Designing an antibody against a Microviridae nonstructural protein

The target is a nonstructural protein from an unclassified member of the Microviridae, and the sequence used here may be just one domain of it.

Target sequence: MILSVYSIRDCKSGFLRPSVDINDLVAIRAFSHAVVNSPDVLSSYCKDFDLYQIATFDDETGEISPIFPPAHIISGPDAFRQLAGSGGDV

The binder is an antibody Fv, a heavy variable domain paired with a light one.

Starting design: VH: DVQLVESGGGLVQPGGSRKLSCAASGFTFDDYNMHWVRQAPEKGLEWVAYISDDSDFIYYADTVKGRFTISRDNPKNTLFLQMTSLRSEDTAMYYCARSKFETFDGTFVMDVWGAGTTVTVSS VL: DIQLTQSPASLAVSLGQRVTISCRASESLDNMLGIQLQWYQQKPGQPPKLLIYAASNLASGVPARFSGSGSGTDFSLNIHPVEEDDIAMYFCQQSYQIPRTFGGGTKLEIK

Here is the predicted structure of the unmutated complex.
Amino acid sequence: MILSVYSIRDCKSGFLRPSVDINDLVAIRAFSHAVVNSPDVLSSYCKDFDLYQIATFDDETGEISPIFPPAHIISGPDAFRQLAGSGGDV
Amino acid sequence: DVQLVESGGGLVQPGGSRKLSCAASGFTFDDYNMHWVRQAPEKGLEWVAYISDDSDFIYYADTVKGRFTISRDNPKNTLFLQMTSLRSEDTAMYYCARSKFETFDGTFVMDVWGAGTTVTVSS
Amino acid sequence: DIQLTQSPASLAVSLGQRVTISCRASESLDNMLGIQLQWYQQKPGQPPKLLIYAASNLASGVPARFSGSGSGTDFSLNIHPVEEDDIAMYFCQQSYQIPRTFGGGTKLEIK
């Protein structure tokens, strides 16, 4: 199976520790959840953080294929709005 | 040197009020999110409140929600905790702590703590 | 709320021995930011001091005889060799969600 390799980019310090997910939808959900539950800089409008795809990974062969320049997936503010909108029941 | 100094503790009667201060020095206070954490005598640590660097995000523990107000004065490098409707359960050492983002590993830590100030709620 | 259960509650060891302190979380602490588990040391009469962040990374100035491990719900703090300066309370803390919570603490004494 070809998996996708993601990294959160902090505009001040660079790319964070990479993670592997099945596709963008799973990665966006994970990123959005982390943003909502992190009250620090990410929760302060999340403007410093963006989600990128940086590579693919073949779990049968072990091959990593880079994606350069990294593909922008979603901004922190957009991820915050998606999850905050779904949690905004009243 | 990076330093946090709490003040304003003391003895207070139940139902009373008290305002704690935390003076910051040795770093750019405006760049850091801040916490209050308390520790009852011979007990564990309880997170109390959080405030972002711009005061746009504020969170409280359920045990203090509605009674405590966290605030900050960035020009004066000072963090505050306004406590009202104090109860015996609020008796504790109160610490302020600085939140730091550890890059690459993606976590926010309380990397610098003050020495604490004691609040005692007793009749 | 995420509960953190530490064990043992206290222990006494000889200088030079290995100590392992366990922290079990009521739910996984892994998220896309990383592993949301910290360790703090509190010596008598002092505030807590950060030892370990993201389960396994030493904070600045912390001696290499401290190490951390774990992911998901099961975490450990190791001290080897134990020195007299290590007499303290040790707390795990989660940053996975609000409210931030701490383990009940582990008291380390030297025999």
């Amino acid at each position: 199976m070809i998996l996708s390799v993601y990294s959160i980019r902090d505009c001040k310090s660079g790319f964070l520790r990479p993670s592997v997910d099945i596709n963008d939808l799973v990665a966006i959900r994970a990123f959005s959840h982390a943003v909502v539950n992190s009250p620090d800089v990410l929760s302060s409008y999340c403007k410093d953080f963006d989600l990128y795809q940086i590579a693919t990974f073949d779990d049968e062969t072990g091959e990593i294929s880079p994606i350069f320049p990294p593909a922008h997936i979603i901004s922190g503010p957009d991820a915050f709005r998606q999850l905050a909108g779904s949690g905004g029941d009243v | 040197d990076v330093q946090l100094v709490e003040s304003g503790g003391g003895l207070v009667q139940p139902g009373g009020s008290r305002k704690l201060s935390c003076a910051a020095s040795g770093f750019t206070f405006d760049d850091y999110n801040m916490h209050w954490v308390r520790q009852a005598p011979e007990k564990g640590l309880e997170w109390v409140a959080y405030i972002s660097d711009d005061s746009d995000f504020i969170y409280y523990a359920d045990t203090v929600k509605g009674r405590f107000t966290i605030s900050r004065d960035n020009p004066k490098n000072t963090l505050f905790l306004q406590m009202t409707s104090l109860r015996s359960e609020d008796t504790a050492m109160y610490y302020c702590a600085r939140s730091k983002f550890e890059t690459f590993d993606g976590t926010f830590v309380m990397d610098v703590w003050g020495a604490g100030t004691t609040v005692t709620v007793s009749s | 709320d995420i509960q953190l259960t530490q064990s043992p509650a206290s222990l006494a060891v000889s200088l030079g021995q290995r100590v392992t302190i366990s922290c079990r979380a009521s739910e996984s602490l892994d998220n896309m930011l990383g592993i949301q588990l910290q360790w703090y040391q509190q010596k008598p009469g002092q505030p807590p001091k950060l030892l370990i962040y993201a389960a396994s990374n030493l904070a600045s100035g912390v001696p290499a005889r401290f190490s951390g491990s774990g992911s998901g719900t099961d975490f450990s703090l190791n001290i080897h060799p134990v020195e007299e300066d290590d007499i303290a309370m040790y707390f795990c803390q989660q940053s996975y969600q609000i409210p931030r919570t701490f383990g009940g603490g582990t008291k380390l004494e030297i025999k």

The site takes in helical residues between A27 and S43, strand residues such as I8, S13 and F49, and a loop carrying L16, R17 and P18. It mixes hydrophobic side chains with charged ones such as R17 and D40. Binder residues carry the prefix H: or L:, target residues have none, and numbering is sequential along each chain rather than by an antibody scheme.

All structures and binding changes here are computational predictions, not laboratory measurements. Each variant is built on and compared with the parent, the best design up to that point.

What happens with H:Y59N and H:S99G together? H:Y59 in CDR-H2 rests against P39, and H:S99 in CDR-H3 hydrogen bonds to D40. The pair is predicted to be neutral, so the starting design remains the parent. Neither new residue holds a steady contact, H:N33 loses its hold on D40, and the backbone hydrogen bond from H:F104 to R17 disappears. The contacts do not explain why these losses cost so little.

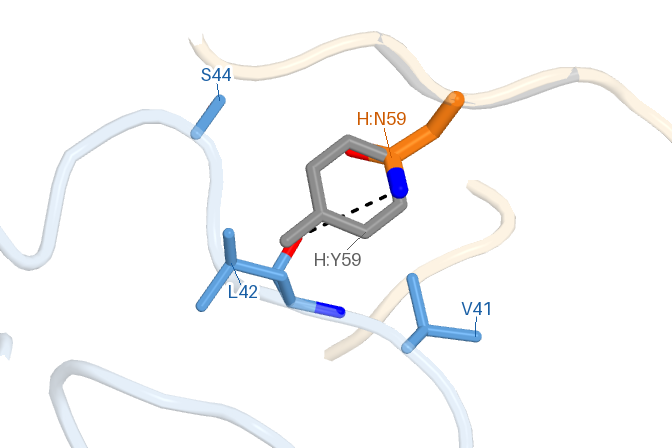
H:Y59N near V41, L42 and S44, with the old binder laid onto the new pose, the old side chain in gray, the new one in orange and target residues in blue. Throughout, dashed lines are the polar contacts of just the one model drawn; the text follows the consensus of the predictions, so the two can differ.

How do H:D54L and H:F108W fare? H:D54 in CDR-H2 only grazes S44, while H:F108 in CDR-H3 packs against D40 and V41. Predicted binding is essentially unchanged, and neither substitution is kept. The leucine settles against S44, and the tryptophan touches D40 and F49, trading one hydrophobic neighbor for another.

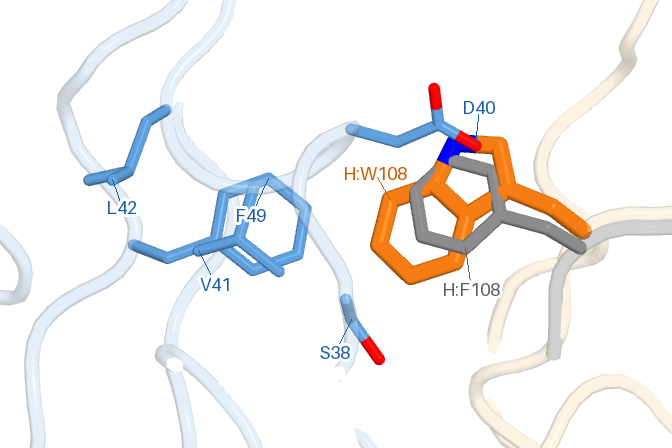
H:F108W with D40, V41 and F49.

What does H:F57Y do? This CDR-H2 phenylalanine lies against S43, and the substitution adds a hydroxyl. It is expected to make no real difference, and the parent stays. The tyrosine contacts L42 instead, and H:F101 picks up D10. The hydroxyl finds no hydrogen bond partner on the target, which may be why it offers nothing.

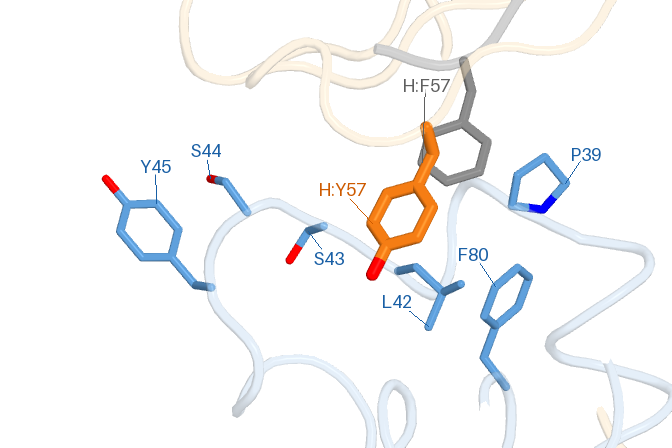
H:F57Y with L42, S43 and Y45.

What follows from combining H:F101Y with L:R100T? H:F101 in CDR-H3 sits against L16 and F49. L:R100 in CDR-L3 hydrogen bonds to the N37 backbone and leans on P39. The combination is predicted to destabilize the complex severely and is dropped. No reliable pose emerges, so there are no new contacts to read. A hydroxyl may suit the hydrophobic patch poorly, or threonine may be too short to replace arginine.

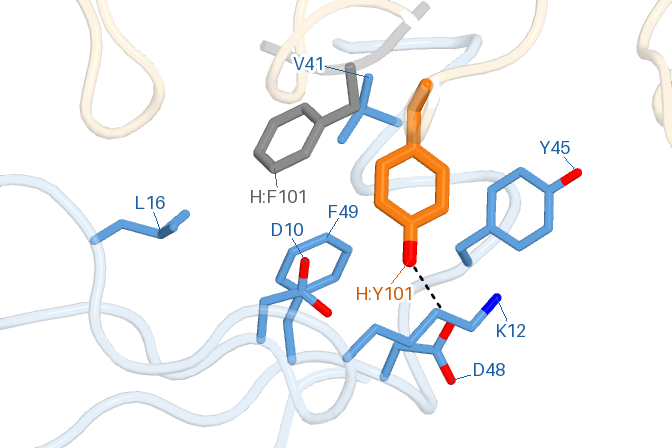
H:F101Y with D10, L16 and F49.

What if CDR-H2 takes H:F57L and H:Y59G? The two aromatic rings contact S43 and P39, respectively. The change is predicted to be neutral and is not carried forward. The leucine takes over at P39 and the glycine makes no steady contact, while H:N33 lets go of D40 and L:Y96 of H33. Neither ring appears essential in this parent.

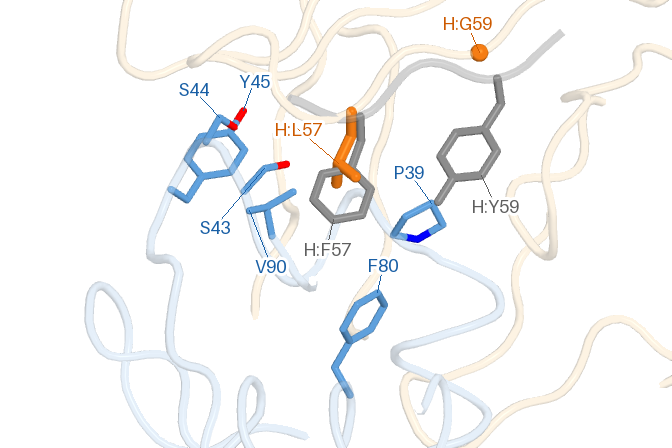
H:F57L and H:Y59G with P39, S43 and Y45.

How does CDR-H3 respond to H:F104L and H:D105T? H:F104 packs against L16 and R17 and shares a backbone hydrogen bond with R17, while H:D105 forms a salt bridge to that arginine. The variant is about level with the parent by the score and is set aside. The leucine has no lasting contact and the threonine only brushes R17, suggesting that this part of the interface contributes little at this stage.

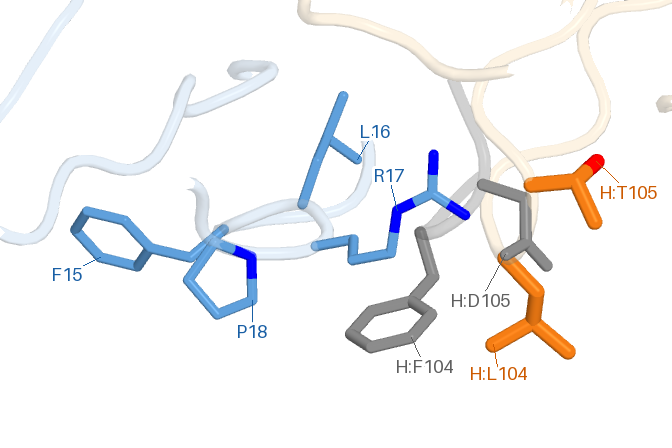
H:F104L and H:D105T with L16, R17 and P18.

What comes of pairing H:F108W with L:L33F? H:F108 touches D40 and V41, and L:L33 in CDR-L1 touches only A34. The pair is predicted to strengthen binding, and this variant becomes the parent. The tryptophan keeps the same partners, while L:F33 reaches I8, L16, A34, V41 and F49. L:N31 also gains A34, although H:N33 and H:Y50 each lose a contact with D40. The new ring plausibly fills a hydrophobic pocket between helix and strands, but this variant alone cannot divide the credit.

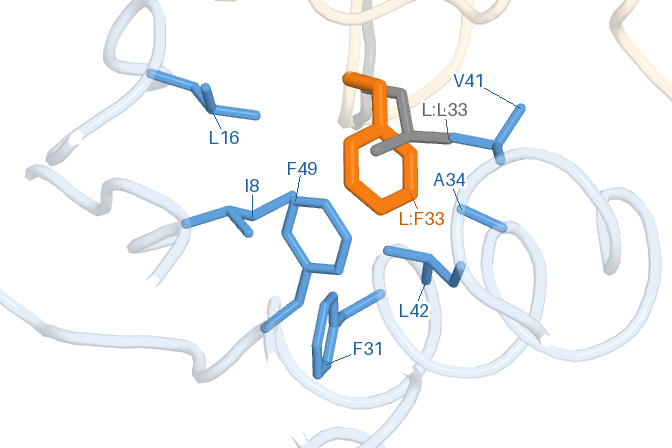
L:L33F with I8, L16, A34, V41 and F49.

What is the effect of H:F104D with L:F33M? H:F104 lies along L16 and R17, and L:F33 occupies the pocket just described. Together they are expected to hurt badly, and both are discarded. The aspartate scarcely meets R17 despite its opposite charge, and the methionine retains only I8 and V41. Since the contacts of H:F104 were lost earlier at little cost, the poorly filled pocket is the likelier cause, though the added charge could contribute.

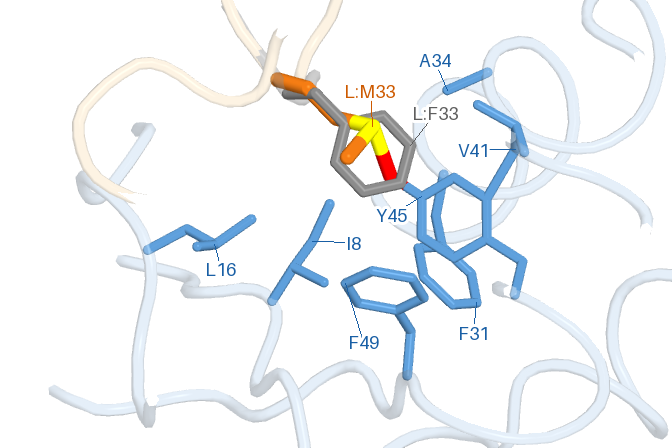
L:F33M with I8, L16, A34, V41 and F49.

How does L:M32F compare with the parent? This CDR-L1 methionine nestles among Y6, I8, A27, A30, F31 and L51. The substitution is predicted to be deleterious, so methionine stays. The phenylalanine touches the same residues, but neighboring L:F33 gives up L16 and F49 while gaining V35, and L:R100 loses the salt bridge to D40 that it makes in this parent. A rigid ring may shift the loop where a flexible chain can adapt.

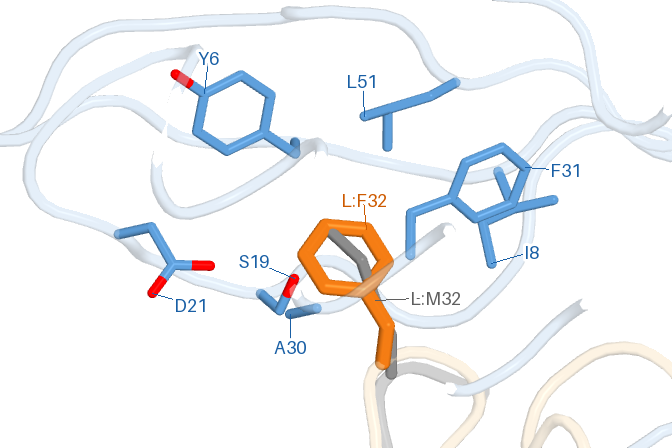
L:M32F with Y6, I8, A30, F31 and L51.

What about L:F33N? It puts a small amide in place of the ring that contacts I8, L16, A34, V41 and F49. This is predicted to weaken binding sharply, and it is not kept. The variant has no dependable pose. Asparagine probably both underfills the pocket and brings polar atoms among hydrophobic side chains.

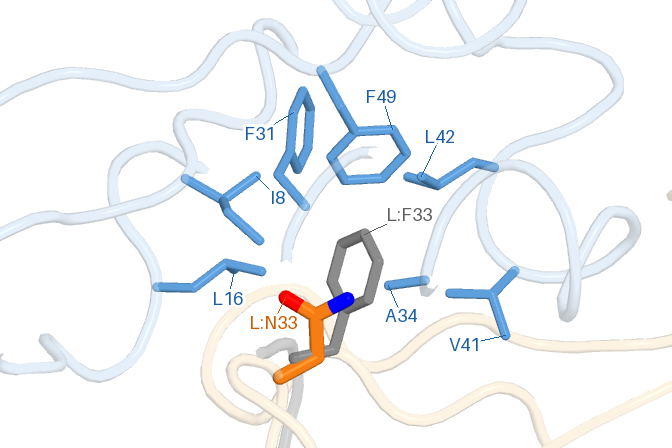
L:F33N with I8, L16, A34, V41 and F49, the variant laid onto the parent's pose.

What does L:F33L bring? It returns the same pocket position to its starting residue while leaving H:W108 in place. The variant is far inferior by the score, and phenylalanine is retained. Leucine reaches only I8 and A34, L:N31 loses A34, and L:R100 swaps its D40 salt bridge for the N37 backbone. This isolates L:F33 as a major contributor alongside H:W108, and it suggests that hydrophobicity is not enough without the ring's size and shape.

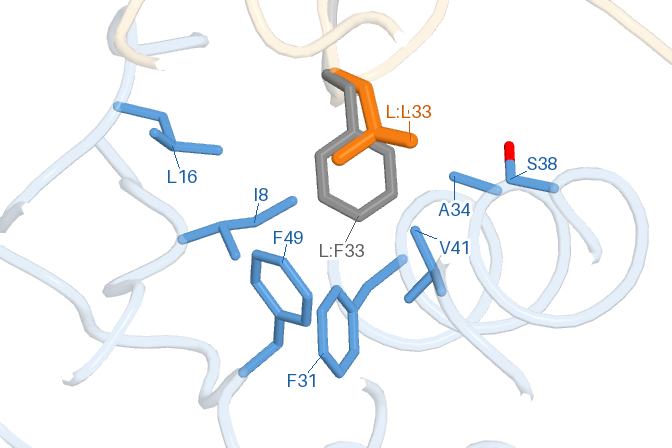
L:F33L with I8, A34, V41 and F49.

Where do H:T103S and H:D105E lead? In CDR-H3, H:T103 packs against and hydrogen bonds to S13, and H:D105 pairs with R17. The substitutions are predicted to stabilize the complex, and both enter the parent. Serine keeps the hydrogen bond without the packing, glutamate keeps the salt bridge, and L:F33 adds V35. A smaller hydroxyl residue and a longer acid may let the loop sit more comfortably, but their effects cannot be separated.

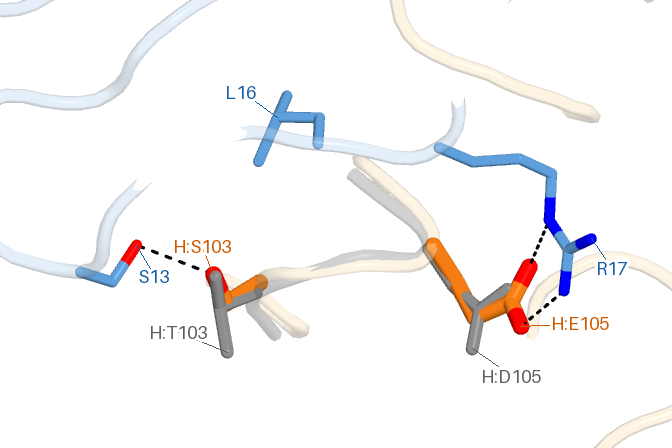
H:T103S and H:D105E with S13, L16 and R17.

How does the interface take L:F33W? The phenylalanine now contacts I8, L16, A34, V35, V41 and F49. The larger ring is predicted to be strongly deleterious and is left behind. Tryptophan keeps all those neighbors and even adds a hydrogen bond to the A34 backbone, but L:N31 loses A34 and L:M32 loses Y6. Its bulk may displace the rest of CDR-L1, although the contacts alone hardly account for so large a drop.

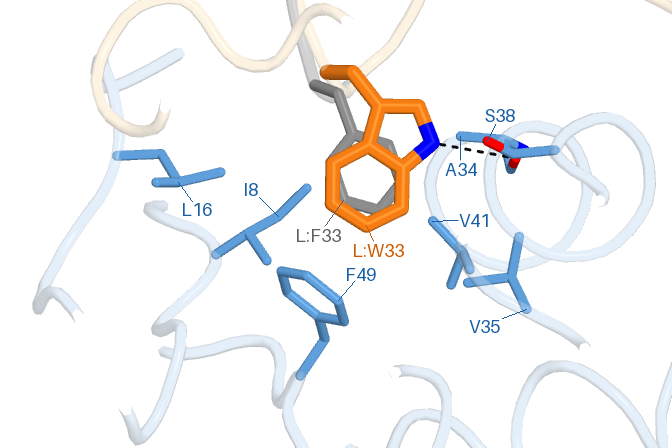
L:F33W with I8, A34, V35, V41 and F49.

What results from H:S99H with L:F33V? H:S99 hydrogen bonds to D40, and L:F33 spans the hydrophobic pocket. Predicted binding weakens greatly, so the parent is unchanged. No trustworthy pose is found. Valine is probably too small, in keeping with the leucine result, and the histidine cannot be judged separately.

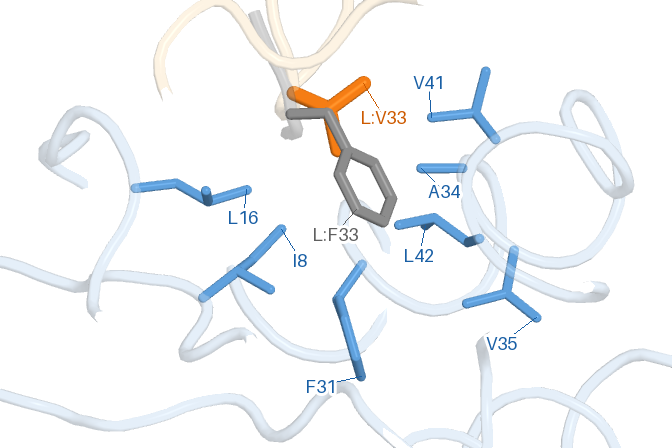
L:F33V with I8, L16, A34, V35 and V41.

What does H:S99N do on its own? It exchanges the hydroxyl that bonds to D40 for an amide. The substitution is expected to help and joins the parent. Asparagine also hydrogen bonds to D40, while H:Y50 loses its bond to the P39 backbone, L:M32 loses Y6 and L:F33 loses L16. The longer side chain may meet D40 at a better angle or distance, but the contacts do not show why it gains.

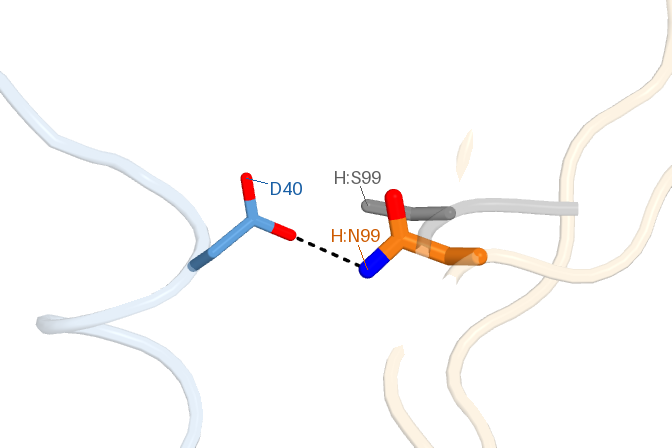
H:S99N with D40.

How do L:Y96P and L:R100T affect the design? In CDR-L3, L:Y96 now only skims H33 and N37, while L:R100 makes its salt bridge with D40. The pair is predicted to destabilize the complex markedly and is not adopted. The pose is too uncertain to interpret. Threonine removes the charge facing D40, and proline may distort the loop. Both variants containing L:R100T fare poorly, which implicates it without isolating it.

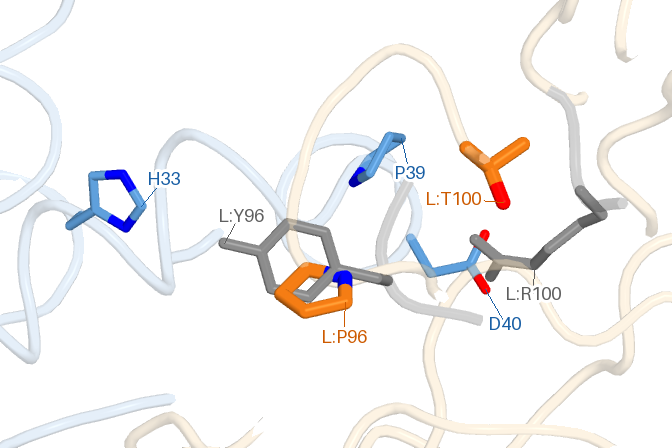
L:Y96P and L:R100T with H33, P39 and D40.

What happens when H:F101Y accompanies L:M32F? H:F101 contacts D10, L16 and F49, and L:M32 contacts I8, A30 and F31. This combination is expected to hurt a great deal, and the parent stands. The tyrosine holds only F49, and H:F104 loses P18, even though L:F32 adds A27 and L51. L:M32F was already unfavorable in an earlier parent, and the hydroxyl may add to the damage by pulling its ring away from L16.

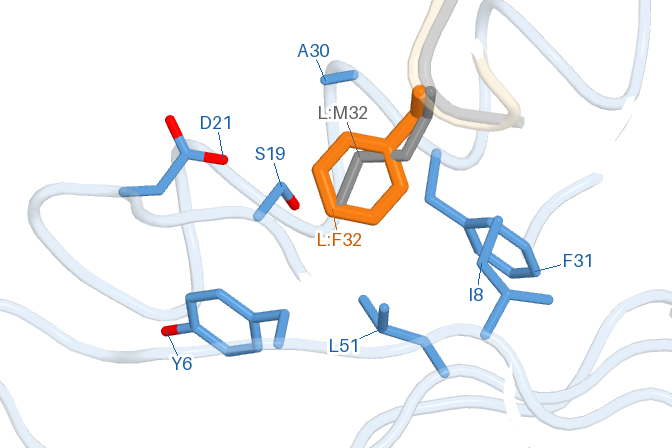
L:M32F with I8, A30, F31 and L51.

The best design overall carries H:S99N, H:T103S, H:D105E, H:F108W and L:L33F. It is far superior to the starting design by the score, and its interface is modelled with confidence.

Final design: VH: DVQLVESGGGLVQPGGSRKLSCAASGFTFDDYNMHWVRQAPEKGLEWVAYISDDSDFIYYADTVKGRFTISRDNPKNTLFLQMTSLRSEDTAMYYCARNKFESFEGTWVMDVWGAGTTVTVSS VL: DIQLTQSPASLAVSLGQRVTISCRASESLDNMFGIQLQWYQQKPGQPPKLLIYAASNLASGVPARFSGSGSGTDFSLNIHPVEEDDIAMYFCQQSYQIPRTFGGGTKLEIK

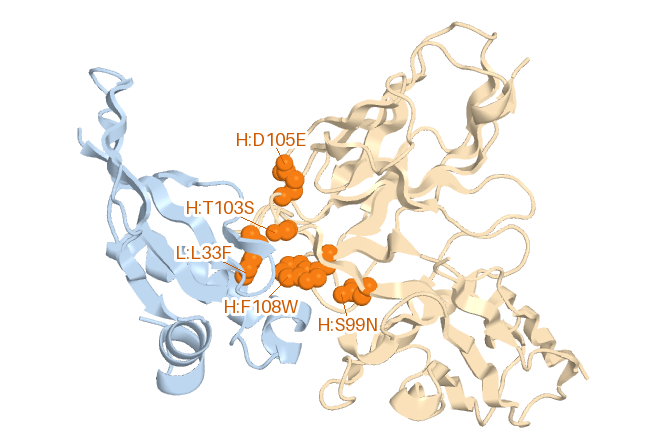
The whole final complex, with the target in pale blue, the binder in pale orange and the side chains that differ from the start as orange spheres.

The predictions most clearly favor a phenylalanine at L:33, filling the pocket lined by I8, A34, V35, V41 and F49. Leucine, asparagine and tryptophan each do much worse there, as do variants containing methionine or valine. Next door, flexible L:M32 suits I8, A30 and F31 better than phenylalanine does. H:F101 and H:W108 extend the hydrophobic cover over L16, V41 and F49, though the tryptophan has no demonstrated benefit of its own.

Around this core, the predictions favor polar partners for D40: an asparagine at H:99, together with the hydrogen bond from H:Y50 and the positive charge of L:R100. Serine at H:103 and glutamate at H:105 are favored as a pair, facing S13 and R17, while the tested CDR-H2 positions appear tolerant. The changes to avoid are resizing L:F33 or making it polar, putting a ring at L:32 and, less certainly because they were never tried alone, H:F101Y and L:R100T.